# Side-chain swaps in an antibody Fv against a Streptomyces DUF2470 protein

The Fv covered a surface of the Streptomyces DUF2470 domain-containing protein formed by a helix, a neighbouring strand and nearby loops, where aliphatic side chains lay among charged ones. All structures and binding outcomes described here were computed, and none was measured experimentally.

Target sequence: MPTEHPVRISGPDDAPPETAAIRLIALLPKGWRATVLDCHDGTATLRLTVPDGLTPPAVDRTLDDILANPVLRGWTKA

Starting Fv: VH: QVQLVQSGAEVKKPGSSVKVSCKASGYTLTTLEFSWVRQAPGQGLEWIGGIFLFTDLINYNAKFQGRVTITVDKSTTTAYMELSSLRSEDTAVYFCARLVTEDDEPLRYVWGQGTTVTVSS VL: DIQMTQSPSSLSASVGDRVTITCKASQSVDSLFAWYQQKPGKAPKFLIYAPPIRLSGVPDRFSGSGSGTDFTLTISSLQPEDFATYFCQQYSSIPQTFGQGTKLEIK

Residues were numbered sequentially along each chain. Each mutant was made from, and compared with, the best design so far, termed the template.

## Heavy phenylalanine 52 to isoleucine and leucine 57 to asparagine

The predicted effect of these swaps was to reduce binding greatly. In the template, heavy Phe52 of CDR-H2 lay against target Glu18 and Ile22 on the helix, and heavy Leu57 also touched that glutamate. The mutant could not be placed reliably on the target, and neither swap could be blamed alone.

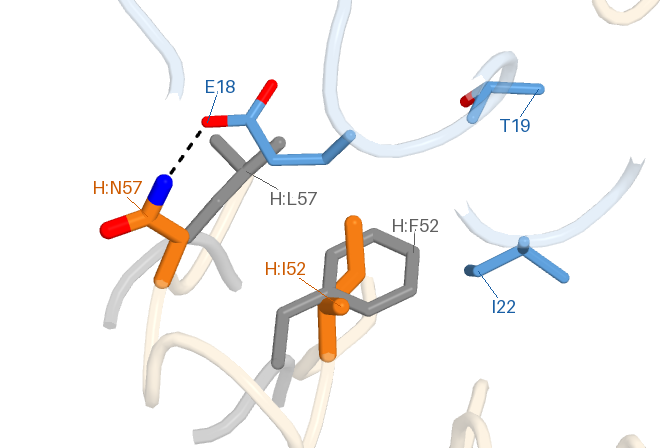
Heavy phenylalanine 52 to isoleucine and leucine 57 to asparagine, with old side chains gray, new ones orange, and target Glu18, Thr19 and Ile22 blue. These views use one predicted model apiece and draw its polar contacts as dashes; only those that persist from model to model count as bonds in the text.

## Heavy aspartate 103 to glutamine

According to the model, this swap left binding essentially unaffected. Heavy Asp103 in CDR-H3 formed a salt bridge with target Arg33, whereas the neutral glutamine simply rested against it, suggesting that the charge pair added little. The template was kept.

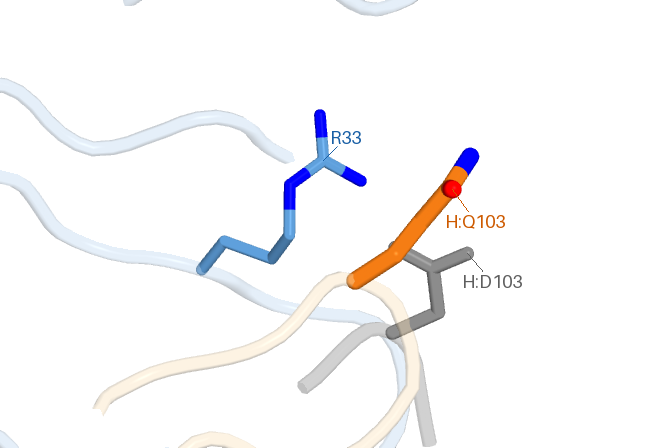
Heavy aspartate 103 to glutamine, beside target Arg33.

## Heavy threonine 101 to serine

For this mutant, predicted binding got better. Heavy Thr101 in CDR-H3 had only grazed target Arg33 and Ala34, while serine hydrogen-bonded to the Ala34 backbone. Losing the methyl group may have let the hydroxyl settle more easily against the strand. The mutant became the template.

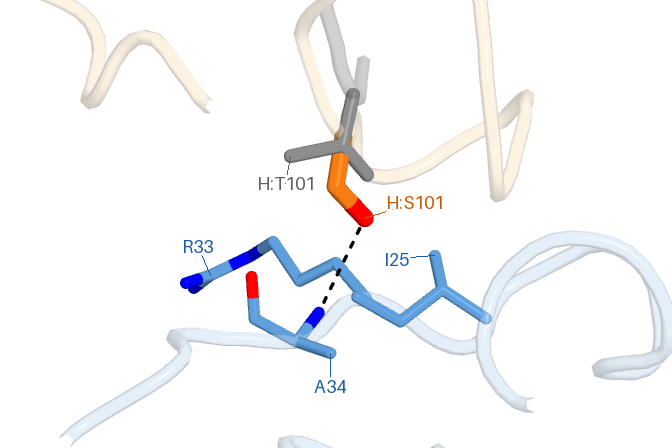
Heavy threonine 101 to serine, with target Ile25, Arg33 and Ala34.

## Light serine 56 to glutamine

With this swap, the modelled association seemed to deteriorate, and the template stood. At this CDR-L2 position, serine and glutamine alike only brushed target Lys30, so the contacts did not explain the loss.

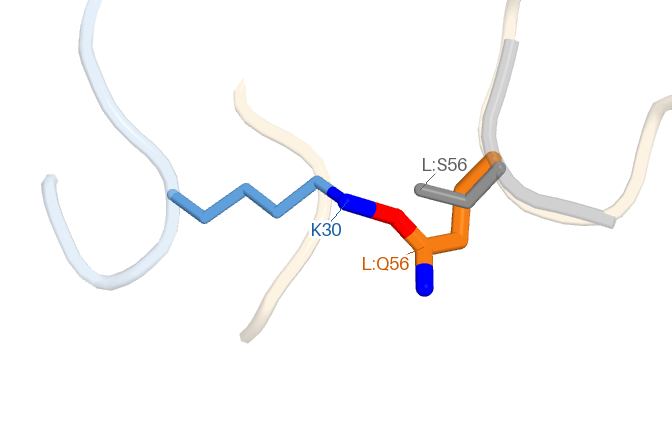
Light serine 56 to glutamine near target Lys30, with the old binder laid onto the new pose.

## Heavy phenylalanine 52 to asparagine

This swap amounted to a large downgrade in predicted binding. A small polar amide replaced the ring that had covered target Glu18 and Ile22, and no dependable bound arrangement emerged. Both mutants lacking heavy Phe52 thus fared badly, consistent with the helix needing a broad nonpolar partner here.

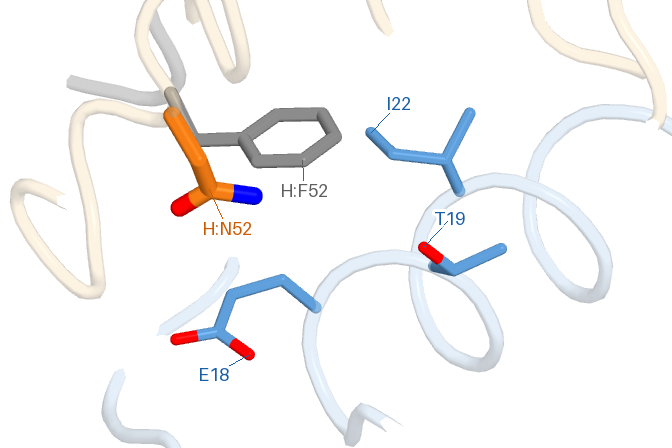
Heavy phenylalanine 52 to asparagine, laid onto the earlier design's pose, with target Glu18, Thr19 and Ile22.

## Light leucine 32 to tyrosine

This mutant was expected to bind far less avidly than the template. Light Leu32 in CDR-L1 had sat against target Arg23 on the helix and Val71 in a loop. The larger, more rigid tyrosine may not have fitted there, although the mutant's position on the target was too uncertain to show this.

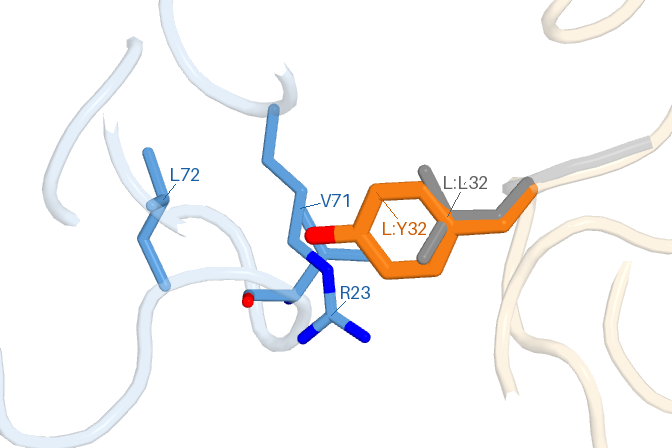
Light leucine 32 to tyrosine, laid onto the earlier design's pose, with target Arg23, Val71 and Leu72.

## Heavy phenylalanine 54 to valine and leucine 57 to lysine

What this pair did to predicted binding was improve it, and both swaps entered the template. Heavy Phe54 had reached target Glu18, Ile22, Val36 and Cys39. Valine retained only target Val36, which heavy Phe52 now also touched. Heavy Lys57 lay against target Glu18 as leucine had, with no salt bridge seen. Easier seating of CDR-H2 or a positive charge near the glutamate might have helped, but the two were not separated.

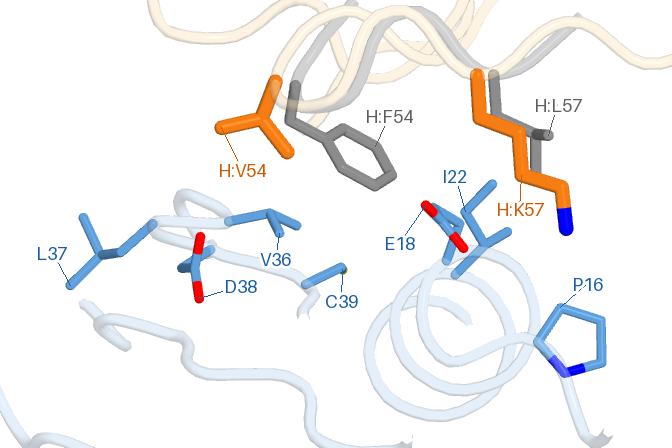
Heavy phenylalanine 54 to valine and leucine 57 to lysine, with target residues including Glu18, Ile22, Val36 and Cys39.

## Heavy serine 101 to threonine and light isoleucine 53 to threonine

In the model, these swaps sharply decreased binding. Heavy Thr101 kept the hydrogen bond to the target Ala34 backbone, so that bond was not exclusive to serine. Light Thr53 lost isoleucine's faint contact with target Ala26, while heavy Leu32 gained contact with target Val36. The direction matched the earlier preference for serine, but these modest changes did not account for the size of the loss.

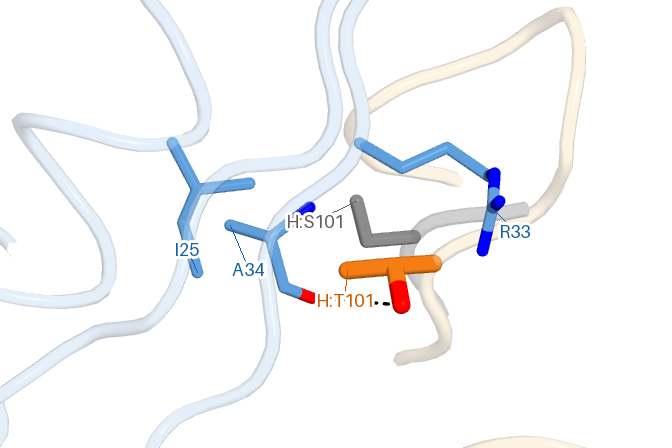
Heavy serine 101 to threonine, with target Ile25, Arg33 and Ala34.

## Light serine 92 to aspartate

When it came to this swap, computed binding stayed about where it was. Light Ser92 in CDR-L3 had hydrogen-bonded to target Arg23 through its own backbone, and aspartate formed a salt bridge instead. The cost of stripping water from the charges may have offset their attraction. Serine was retained.

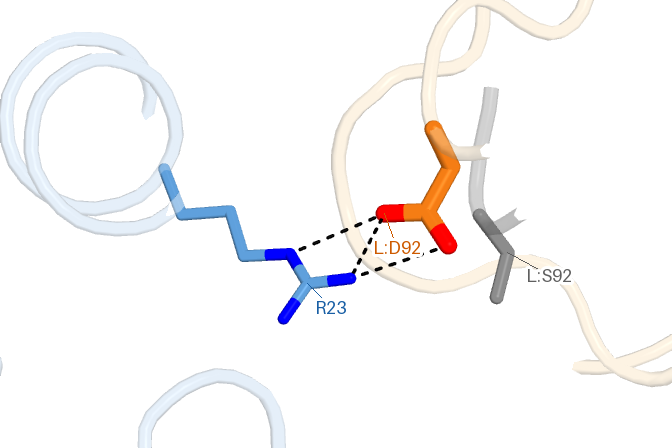
Light serine 92 to aspartate, beside target Arg23.

## Heavy serine 101 to tyrosine and aspartate 104 to tyrosine

With two new tyrosines in CDR-H3, the predicted association deteriorated severely. Heavy Tyr101 preserved the bond to the target Ala34 backbone and pressed against target Ile25, Arg33 and Ala34. Heavy Tyr104, however, lost the aspartate's backbone-to-backbone hydrogen bond with target Gly31 and found no lasting partner.

The Fv also shifted. Heavy Asp103 gained a salt bridge to target Arg33 and heavy Leu107 met target Ile22, but heavy Leu32, Glu105 and Pro106 parted from target Ile25, Lys30 and Leu28, respectively. Added bulk at either position could have displaced the loop.

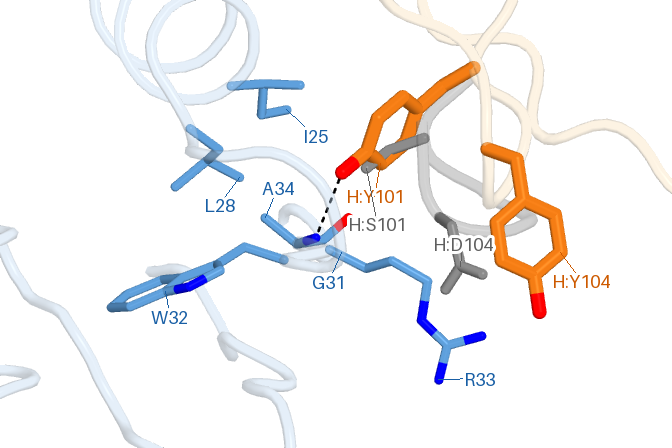
Heavy serine 101 and aspartate 104 to tyrosine, with target residues including Ile25, Gly31, Arg33 and Ala34.

## Heavy valine 54 to threonine and leucine 99 to glutamine

This pair was a major downgrade to modelled binding. Heavy Val54 and Leu99 had met target Val36 and Ile22, respectively, and the mutant gave no trustworthy complex. Both swaps brought polar groups to nonpolar contacts, a plausible cause that could not be assigned to either one.

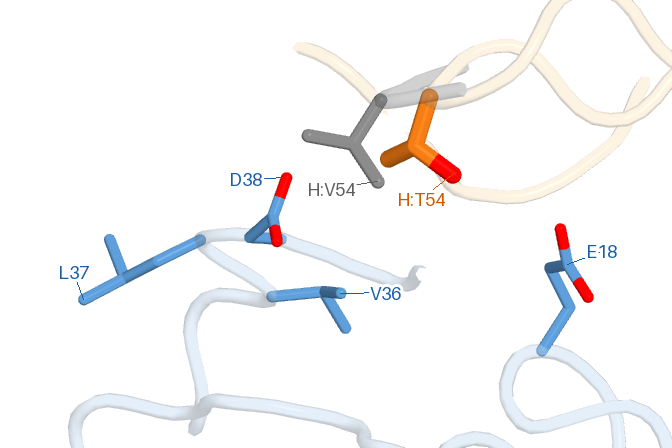
Heavy valine 54 to threonine, with target Glu18, Val36, Leu37 and Asp38.

## Heavy leucine 99 to phenylalanine

This mutant was predicted to bind less avidly than the template. Heavy Leu99 in CDR-H3 had rested on target Ile22, whereas phenylalanine made no consistent target contact. Hydrophobicity alone appeared insufficient, perhaps because the flat ring could not adopt leucine's position.

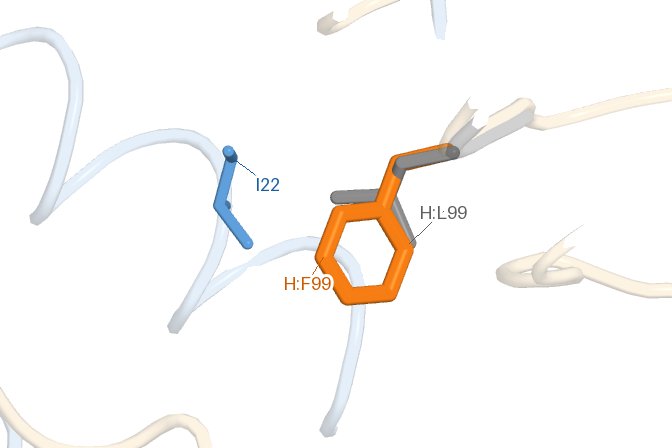
Heavy leucine 99 to phenylalanine, with target Ile22.

## Heavy leucine 99 to isoleucine and aspartate 104 to threonine

The computed effect of this pair was to reduce binding. Heavy Thr104 maintained the backbone hydrogen bond with target Gly31, but heavy Ile99 lost the contact with target Ile22. This again pointed to leucine's shape, although a cost from the threonine could not be excluded.

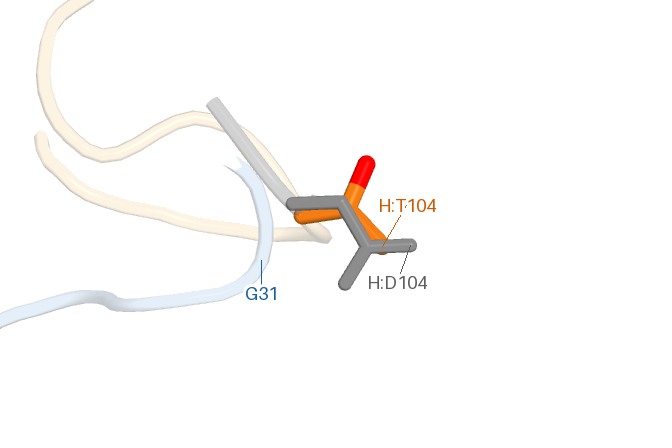
Heavy aspartate 104 to threonine, beside target Gly31.

## Heavy threonine 55 to serine and light tyrosine 91 to phenylalanine

According to the model, these swaps increased binding, and both were carried forward. Heavy Ser55 kept threonine's hydrogen bond and packing with target Glu18 but gave up target Cys39. Light Tyr91 had only skimmed target Arg23, whereas phenylalanine, lacking the hydroxyl, settled on the nonpolar target Ala26.

Elsewhere, heavy Val54 picked up target Cys39, heavy Pro106 gained target Lys30, and heavy Phe52 left target Val36. Trimming the side chains may have allowed a closer fit, but neither swap was tested alone.

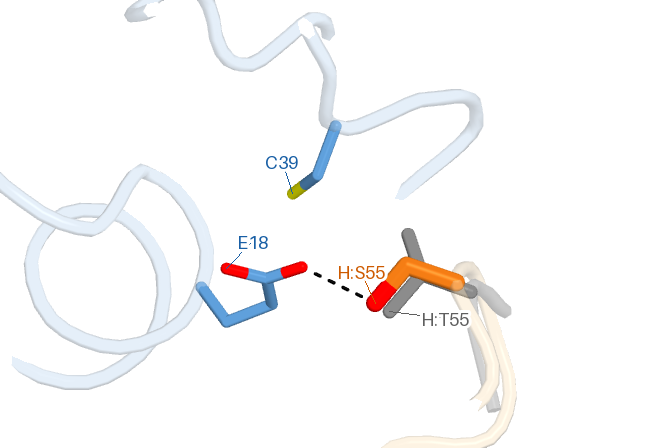
Heavy threonine 55 to serine, with target Glu18 and Cys39.

## Heavy glutamate 102 to serine and light serine 92 to aspartate

For this pair, predicted binding stayed roughly level, and the template was kept. Heavy Glu102 had grazed target Arg33, and serine made similarly marginal contact with target Trp32 and Arg33. Light Asp92 again traded a backbone hydrogen bond for a salt bridge with target Arg23.

Heavy Phe52 regained target Val36, and heavy Asp103 paired with target Arg33. Against this, heavy Leu32 and Ser55 lost their packing with target Ile22 and Glu18, respectively, and heavy Asp104 lost its bond to target Gly31. The gains and losses may have cancelled.

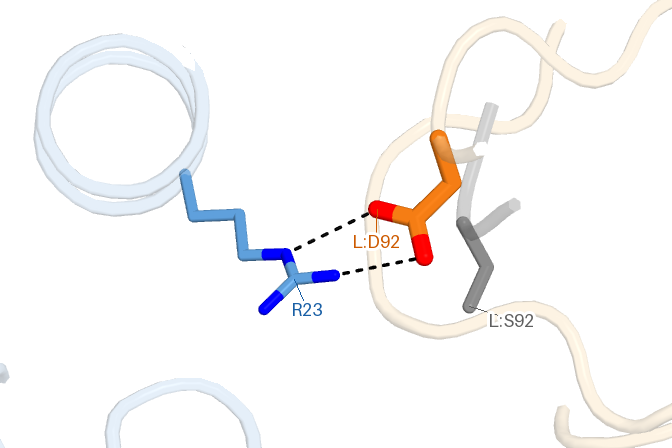
Light serine 92 to aspartate, with target Arg23.

## The resulting Fv and the target's preferences

The best design combined heavy Val54, Ser55, Lys57 and Ser101 with light Phe91. It was predicted to bind far better than the starting Fv, through a confidently modelled interface.

Final Fv: VH: QVQLVQSGAEVKKPGSSVKVSCKASGYTLTTLEFSWVRQAPGQGLEWIGGIFLVSDKINYNAKFQGRVTITVDKSTTTAYMELSSLRSEDTAVYFCARLVSEDDEPLRYVWGQGTTVTVSS VL: DIQMTQSPSSLSASVGDRVTITCKASQSVDSLFAWYQQKPGKAPKFLIYAPPIRLSGVPDRFSGSGSGTDFTLTISSLQPEDFATYFCQQFSSIPQTFGQGTKLEIK

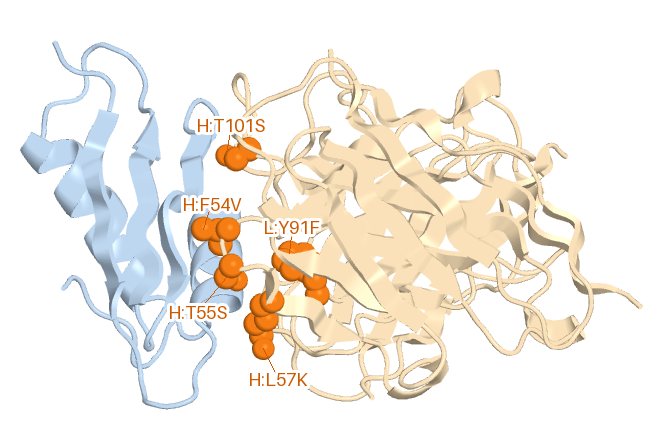
The whole final complex, with the target pale blue, the Fv pale orange and side chains differing from the start as orange spheres.

The predictions favored closely fitting nonpolar side chains over the target helix: an aromatic ring at heavy 52 against target Glu18 and Ile22, leucine at heavy 99 against target Ile22, and leucine at light 32 against target Arg23 and the nearby loop's Val71. At the strand they favored a small hydroxyl side chain, heavy Ser101, bonded to the target Ala34 backbone.

Other preferences rested on paired swaps. These were compact heavy Val54 over target Val36, Asp38 and Cys39, heavy Ser55 and Lys57 around target Glu18, and light Phe91 on target Ala26.

Salt bridges to target Arg23 and Arg33 brought no clear predicted benefit. The predictions argued against polar replacements at the nonpolar contacts, against aromatic rings in place of the fitted leucines, and against paired tyrosines at heavy 101 and 104, where CDR-H3 met the target backbone.